Scientist: The target is a colicin D immunity protein domain-containing protein from Tardiphaga: MSDVSREYRDIIEDYLSEKMAIGDLVDVYLRKFKSDYRKIPAEEFYVLDEIFACLDCLTTDVDLIAEKPDFYLNESQLKDHLVKALARLS

The starting design is a 92-residue minibinder: RKARLRLASSEEEGEDTPVLKFLIRKADEDSPELFEEVAAYAAELLEEAEEEGLAVTISVTLDSDGDLTISVKGKEEAAEKILDKLREKFAQ

The two are predicted to dock like this:
């Protein structure tokens, strides 16, 4: 795993360890990823990019979830995706 | 408005293919229209790469903040050239 991807893994692990609130995870991860121009191996990039998409699709609006349940995520669904993503980065 | 488009050449990707990306930040209400313009130009760049036999993947993402992120997977020189063209046409 690259040093770049390790930085994102550490952020996600802080959230999963309850050291960081969900709102802070979203803010930190999304802003870091959008401004990150460092080269990343393609397989690692696709994992980090999927996490970005999941965080961007996070909502508490039950009407949006009901409208597009395969698109929008609640926090429980997000955690499942994060755990799987971390395993793929290993 | 969220949107995502991934355009890939028919060529096979290399084992050590890096990904480069670039952020276009537009603080206006026309982000979906800009997305369509960027996507159309990215499709032209992909066709050019296919004609040259280059294995390239171009992704364009419009996120919830209205920001456009472009990523290019490919041989470094080709990916940089593609990003430079996109940056030149759309970045401010």

Where do they meet?

Colleague: Every structure and effect here is computed, not measured. A binder strand pairs with the target backbone around Ile40 and Ala42. The binder's sheet covers target Phe33, Phe45 and Phe52, an aromatic patch bordered by Lys34, Lys39, Asp49 and Asp56.

Scientist: Do the binder substitutions p.Val19Trp and p.Ser71Leu leave binding intact?

Colleague: No, they impair predicted binding. Both original residues rest on target Phe45, and Val19 pairs with the target's Ile40 backbone. The variant has no reliable bound arrangement, so crowding by the larger side chains is only a guess.

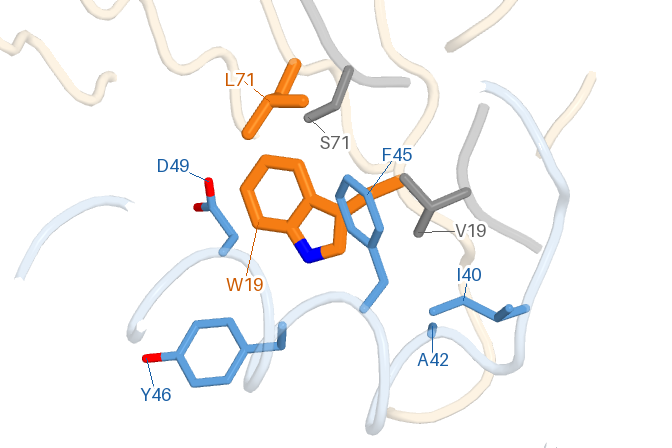
Binder p.Val19Trp and p.Ser71Leu beside target Ile40, Ala42 and Phe45, with old side chains gray, new ones orange and target residues blue. Dashes in these pictures mark polar contacts in a single prediction; the text goes by what most predictions agree on, which may be fewer bonds.

Scientist: Together, p.Arg6Lys and p.Ser71Ala would impair recognition. True?

Colleague: Not true; predicted recognition improves, making this the running best. Position 6 still grazes target Tyr46, and position 71 still meets target Phe45. Alanine may suit that ring better than polar serine, but neither substitution is isolated.

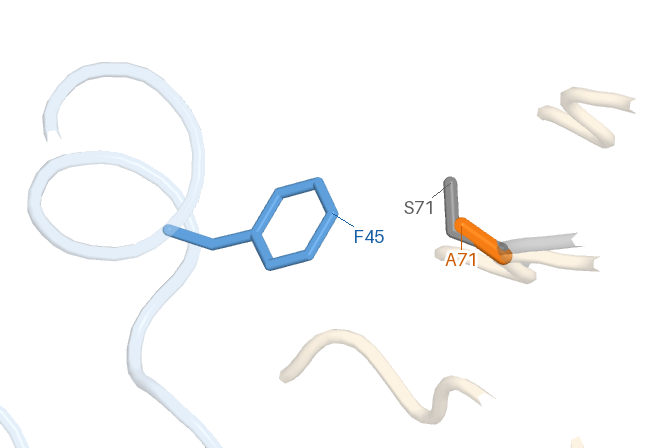
Binder p.Ser71Ala beside target Phe45.

Scientist: Would a variant with p.Arg4Ala and p.Lys6Pro beat the running best?

Colleague: Probably not; it is predicted to fall short. Binder Arg4's salt bridge to target Asp49 disappears, and binder Lys2 leaves target Phe71. Proline, lacking a backbone NH, may also disturb the first strand.

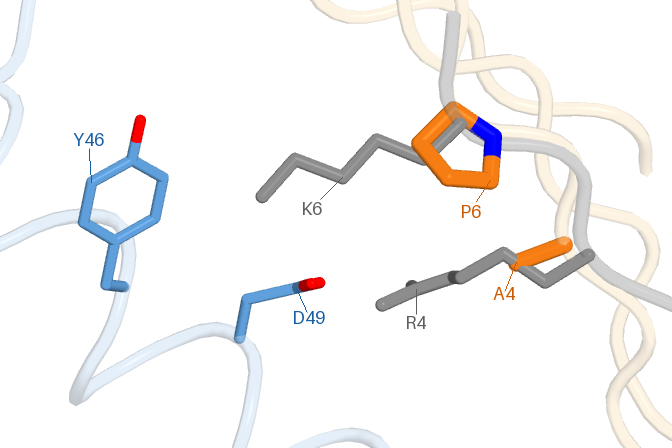
Binder p.Arg4Ala and p.Lys6Pro with target Tyr46 and Asp49.

Scientist: Would p.Ser64Arg make a stronger or weaker binder?

Colleague: Weaker, by prediction. This loop serine hydrogen-bonds to target Asp56 through both backbone and side chain. Arginine keeps the backbone bond, adds a salt bridge and reaches the target's Leu58 backbone, so the contacts don't explain the decline.

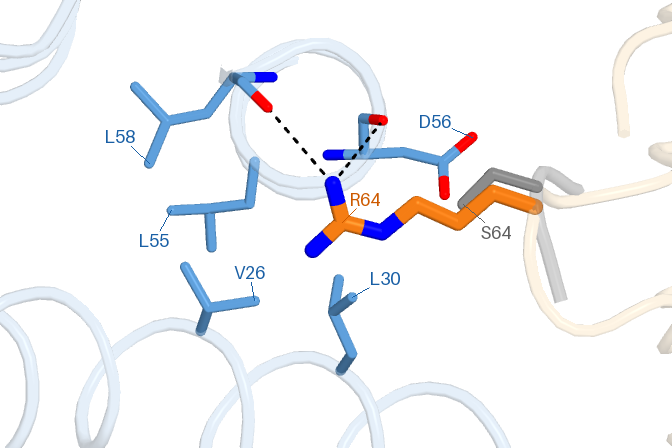
Binder p.Ser64Arg near target Asp56 and Leu58.

Scientist: Pick the word for binding with p.Lys73Glu: stronger or weaker?

Colleague: Stronger, as modelled, and it carries forward. On the fourth strand, lysine lies against target Ala42. Glutamate keeps that contact and also touches and hydrogen-bonds to target Tyr46. Shedding lysine may matter as much as gaining that bond.

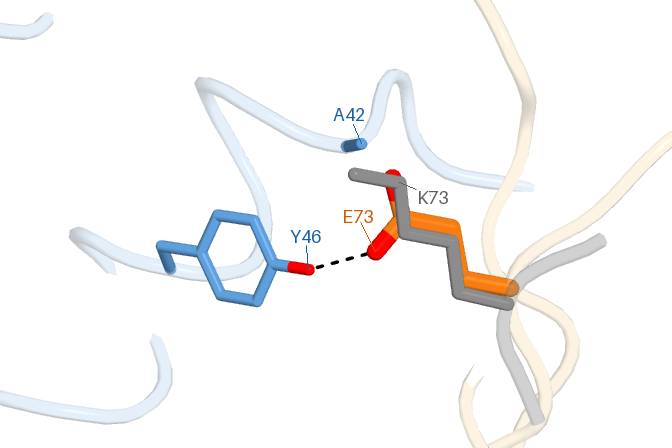
Binder p.Lys73Glu beside target Ala42 and Tyr46.

Scientist: Do p.Lys21Ala, p.Ile24Phe, p.Asp63Asn and p.Ser64Asp leave binding intact?

Colleague: No, predicted binding suffers badly, with no dependable placement. Binder Ile24 has no lasting contact to lose, but Lys21 bonds to the backbone of target Phe33 and Asp36, and binder Asp63 pairs with target Lys34. Removing those charges while putting an acid beside target Asp56 could all contribute.

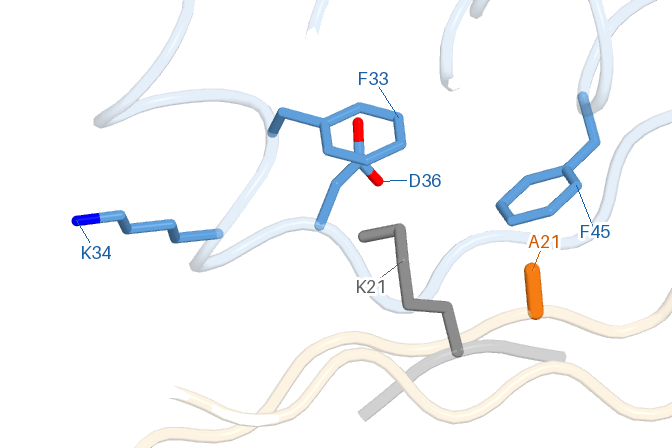
Binder p.Lys21Ala near target Phe33, Asp36 and Phe45.

Scientist: Combining p.Thr17Ile, p.Ala71Lys and p.Glu73Leu would impair recognition. True?

Colleague: True, and the predicted loss is large. Binder Lys71 gains a salt bridge to target Asp49, but Leu73 cannot hydrogen-bond to target Tyr46, and binder positions 17 and 19 lose their backbone bonds to target Ala42 and Ile40. A long lysine against target Phe45 may pry that pairing apart.

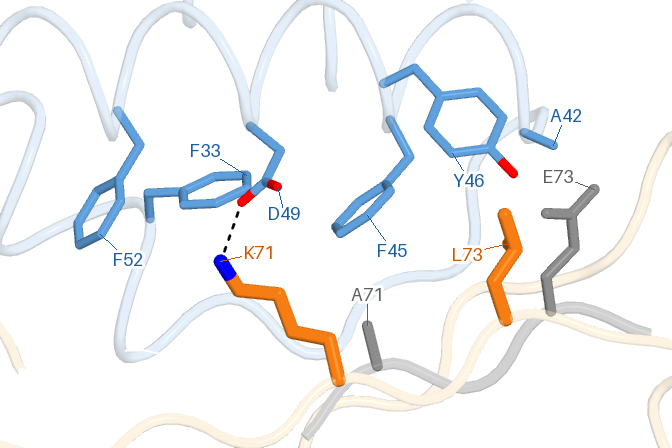
Binder p.Glu73Leu and p.Ala71Lys near target Phe45, Tyr46 and Asp49.

Scientist: If built, would a variant with p.Thr17Ile and p.Phe22Lys beat the running best?

Colleague: Probably not; its computed binding falls short. Binder Ile17 keeps the backbone bond to target Ala42, and Lys22 still lies against target Tyr37. Losing an aromatic partner for that tyrosine might cost something, but the contacts give no clear cause.

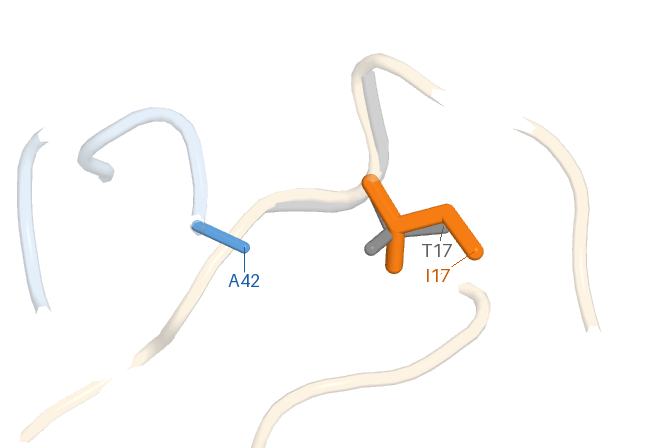
Binder p.Thr17Ile beside target Ala42.

Scientist: Would you call the result of p.Phe22Ile with p.Ser64Arg stronger or weaker?

Colleague: Weaker, in the prediction. Binder Ile22 only brushes target Tyr37, where phenylalanine sits snugly. Arg64 trades serine's side-chain bonds to target Asp56 and Thr59 for bonds to the target backbone at Leu55 and Leu58. Arginine is already unfavorable alone, so isoleucine's share is unclear.

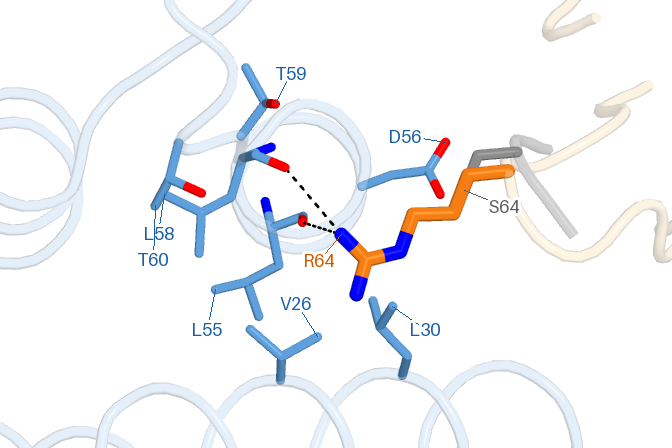
Binder p.Ser64Arg near target Leu55, Asp56, Leu58 and Thr59.

Scientist: Which word fits p.Pro18Val with p.Ser64Arg: stronger or weaker?

Colleague: Neither; predicted binding is about equal, so the running best stands. Binder Val18 settles against target Lys39, which proline only skims, while Arg64 forms a salt bridge with target Asp56. Valine favors strands and may offset arginine's cost.

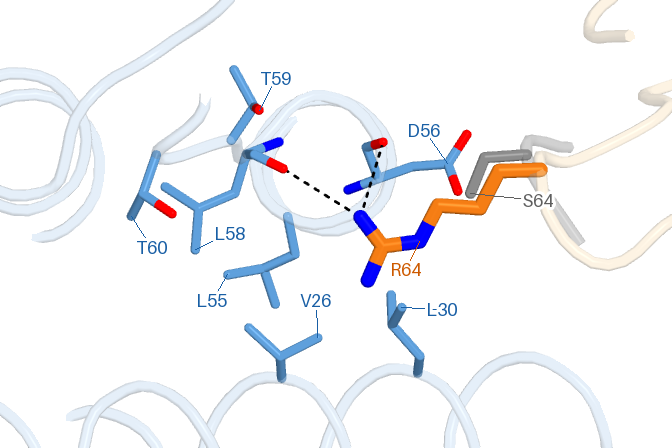
Binder p.Ser64Arg with target Asp56, Leu58 and Thr59.

Scientist: Does binding survive p.Lys2Arg, p.Pro18Val, p.Ile24Val and p.Thr69Leu?

Colleague: Yes, it is predicted to improve, and all four carry forward. Binder Arg2 and Val18 turn glancing contacts into firmer ones, the first with target Cys57, the second with target Lys39 and Ile40. Leu69 reaches target Lys34 and Phe52, where threonine has no consistent contact, and Val24 stays out of the interface. Added nonpolar contact plausibly helps, though no single substitution earns the credit.

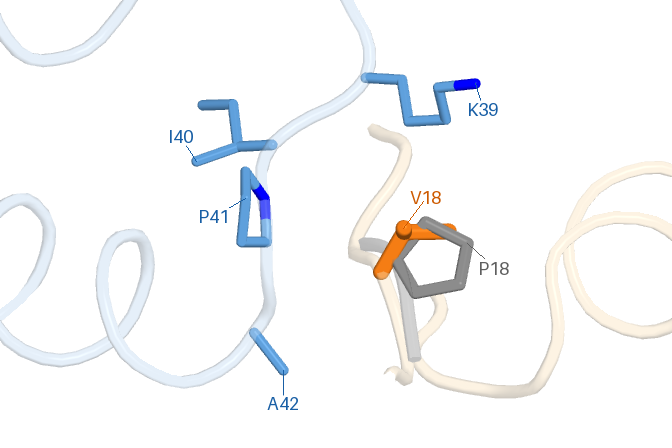
Binder p.Pro18Val beside target Lys39 and Ile40.

Scientist: Making p.Arg2Met, p.Leu69Met and p.Glu76Asp would impair recognition. True?

Colleague: Not true; modelled recognition stays steady, and none is kept. Binder position 2 shifts from target Cys57 to Ala53. Met69 still covers target Lys34 and Phe52, and Asp76, in the second helix, retains the salt bridge to target Lys39. Similar chemistry seems to serve at both positions.

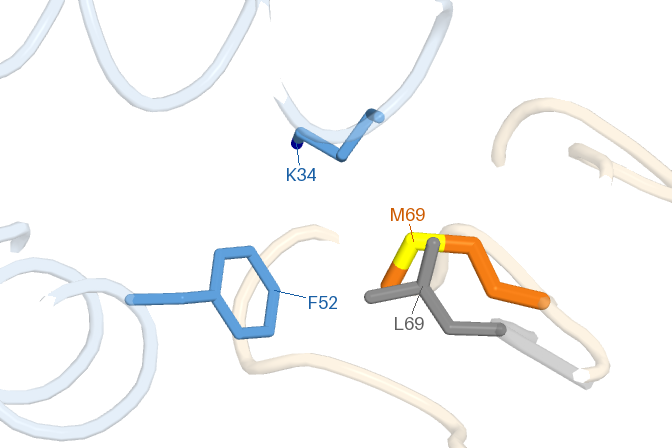
Binder p.Leu69Met beside target Lys34 and Phe52.

Scientist: Would a variant with p.Leu20Ile, p.Asp65Tyr and p.Leu69Phe outdo the running best?

Colleague: Probably not; they are predicted to be even, so nothing changes. Binder position 20 stays on target Lys39, and Phe69 additionally reaches target Phe33. Tyr65 gives up a salt bridge with target Lys34 to lean on target Thr59. Gains and losses may cancel.

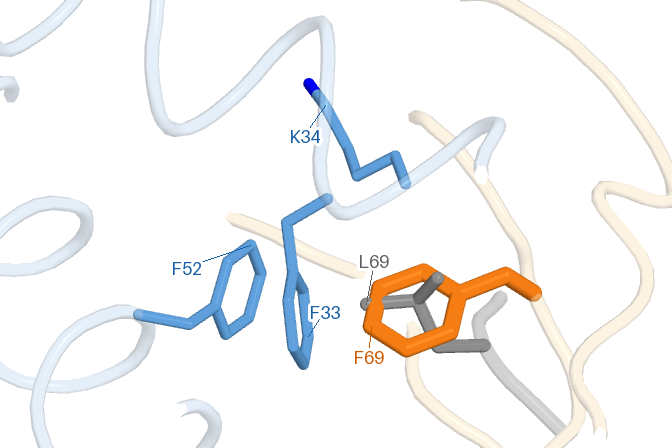
Binder p.Leu69Phe near target Phe33, Lys34 and Phe52.

Scientist: Would p.Leu23Met with p.Glu76Arg give a stronger or weaker binder?

Colleague: Neither; expected binding is comparable, and the running best stays. Binder Met23 touches target Lys34 as leucine does. Arg76 replaces the salt bridge to target Lys39 with neighboring positive charges, which suggests that this bridge contributes little.

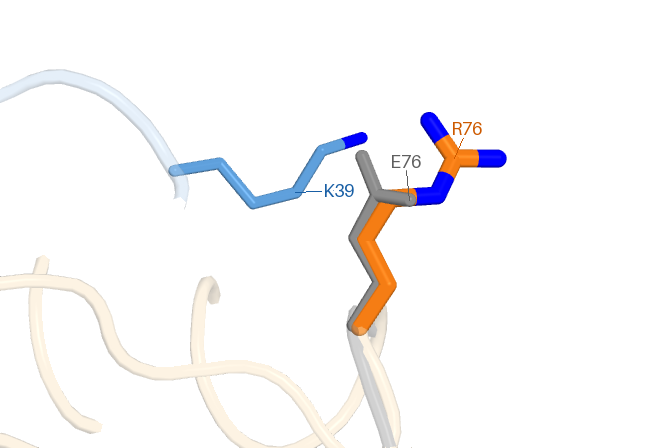
Binder p.Glu76Arg beside target Lys39.

Scientist: Choose a word for p.Ala27Pro: stronger or weaker?

Colleague: Neither; computed binding is about equal, and alanine stays. Neither residue holds a contact with the target, and this binder loop apparently tolerates proline's rigidity.

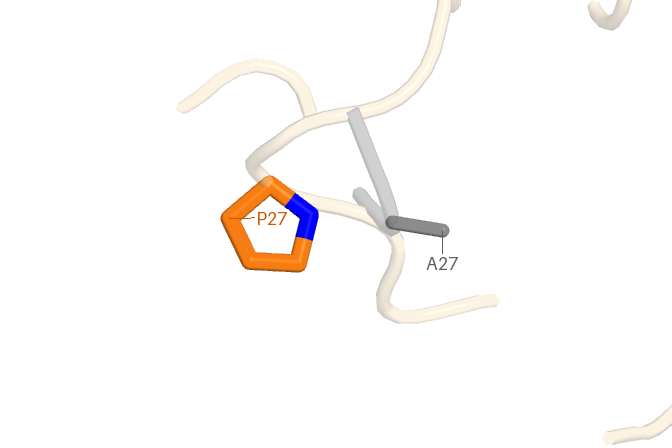
Binder p.Ala27Pro, with the old binder overlaid on the new pose and no target residue near enough to draw.

Scientist: Do p.Ser64Phe, p.Asp67Ile and p.Leu69Asn leave binding intact?

Colleague: No, they sharply impair predicted binding. Binder Phe64 finds target Phe71 but loses the hydrogen bonds to target Asp56 and Thr59. Ile67 forfeits the salt bridge to target Lys34, and polar Asn69 lets go of target Lys34 and Phe52. Each swap reverses its position's polarity, so any could contribute.

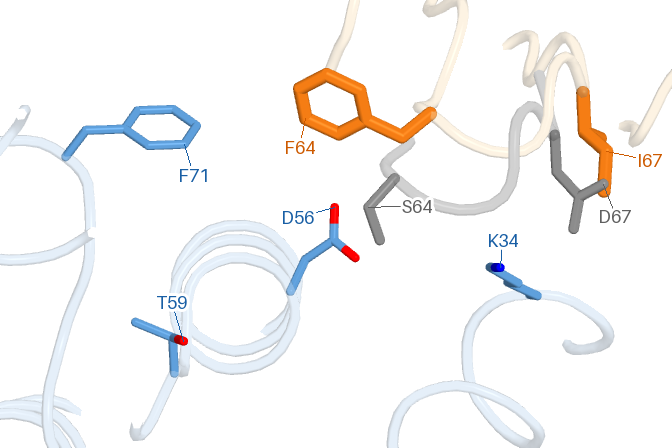
Binder p.Ser64Phe and p.Asp67Ile with target Lys34, Asp56, Thr59 and Phe71.

Scientist: Together, p.Lys21Leu, p.Thr61Trp and p.Glu73Ala would impair recognition. True?

Colleague: Not true; predicted recognition improves, giving a new running best. Binder Leu21 loses lysine's bonds to the target backbone but lies against target Phe33 and Lys34. Trp61 newly grazes target Asp49 and Phe52, while Ala73 gives up the hydrogen bond to target Tyr46. Elsewhere, binder Arg1 gains target Ala53, and Arg2 engages target Asp56 and Phe71. A better nonpolar fit and these terminal contacts may outweigh the lost bonds, though the contributions cannot be separated.

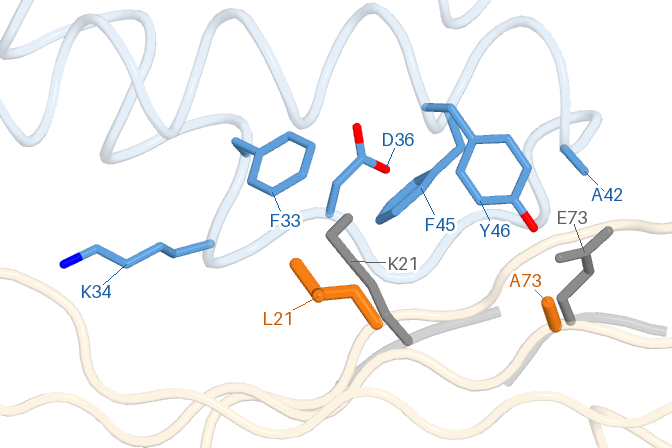
Binder p.Lys21Leu and p.Glu73Ala near target Phe33, Lys34 and Tyr46.

Scientist: Would a variant with p.Arg4Gly, p.Leu23Met and p.Ser64Ala beat the running best?

Colleague: Probably not; the prediction has them even, and none is kept. Binder Ala64 retains only the backbone bond to target Asp56, and Met23 sits more firmly on target Lys34. Arg4's salt bridge to target Asp49 goes, but binder Arg2 switches there from Asp56, possibly compensating.

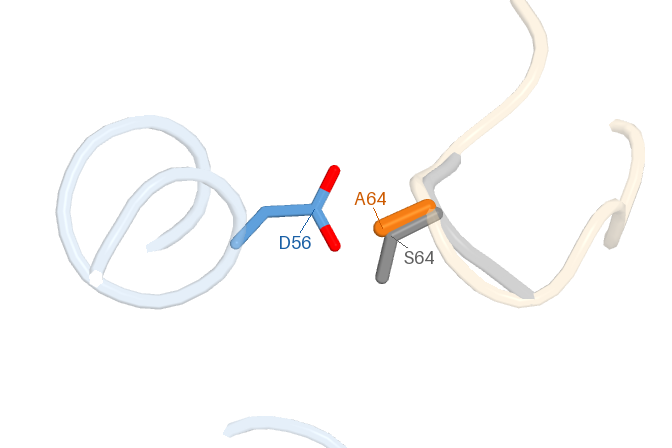
Binder p.Ser64Ala beside target Asp56.

Scientist: With p.Arg1Ala, p.Val18Ile, p.Leu20Val and p.Asp63Glu, is the binder stronger or weaker?

Colleague: Much weaker, as modelled. Binder positions 18 and 20 keep their contacts. Ala1 bonds to target Asp56 through its backbone but loses arginine's hold on target Ala53, Cys57, Asp70 and Phe71. The longer Glu63 loses the salt bridge to target Lys34. Binder Arg2's salt bridge and Ser64's backbone bond to target Asp56 also go. That points toward positions 1 and 63 without separating them.

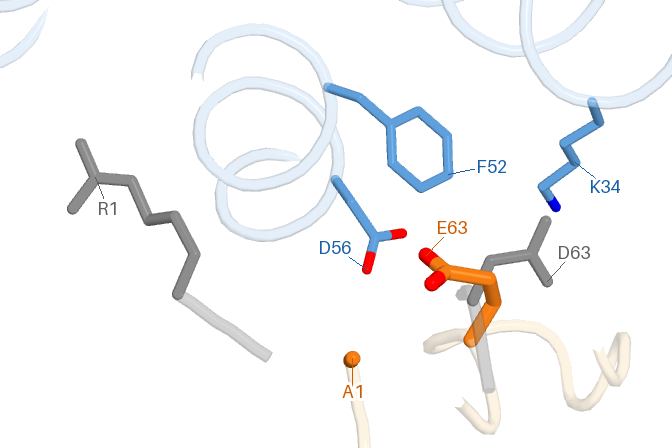
Binder p.Arg1Ala and p.Asp63Glu near target Lys34, Phe52 and Asp56, with the old binder overlaid on the new pose.

Scientist: Which design is best overall?

Colleague: The one carrying p.Lys2Arg, p.Arg6Lys, p.Pro18Val, p.Lys21Leu, p.Ile24Val, p.Thr61Trp, p.Thr69Leu, p.Ser71Ala and p.Lys73Ala relative to the start. Its predicted binding is far better, and its interface is confidently modelled.

Its sequence is: RRARLKLASSEEEGEDTVVLLFLVRKADEDSPELFEEVAAYAAELLEEAEEEGLAVTISVWLDSDGDLLIAVAGKEEAAEKILDKLREKFAQ

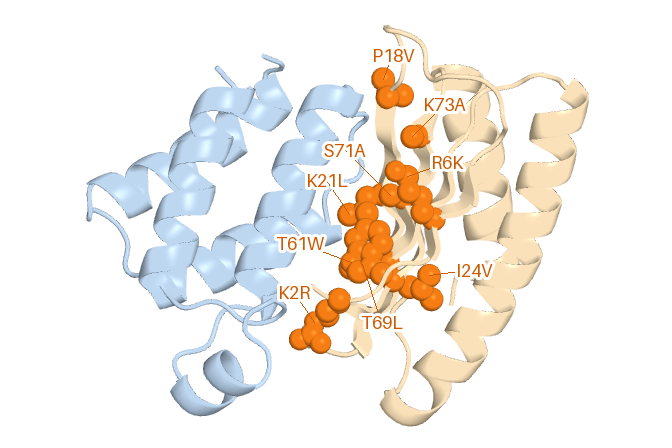
The final complex, with the target pale blue, the binder pale orange and side chains differing from the start as orange spheres.

Scientist: What does this target want from a binder?

Colleague: The predictions favor backbone pairing from binder positions 17 and 19 to target Ala42 and Ile40, with valines at 18 and 19. Over the aromatic patch they favor nonpolar side chains of fitting size: alanine at 71 against target Phe45, leucine at 21 against target Phe33, and leucine, methionine or phenylalanine at 69 against target Phe52.

Around that patch, they favor binder aspartates at 63 and 67 facing target Lys34, serine or alanine at 64 beside target Asp56, and N-terminal arginines reaching target Asp49 and Phe71. The salt bridges from binder positions 65 and 76 appear dispensable.

They argue against bulk at binder positions 19 and 71, lysine at 73, proline at 6, and large or charged residues at 64. Most of these preferences come from combined substitutions, so the clearest evidence is for replacing lysine at 73 and avoiding arginine at 64.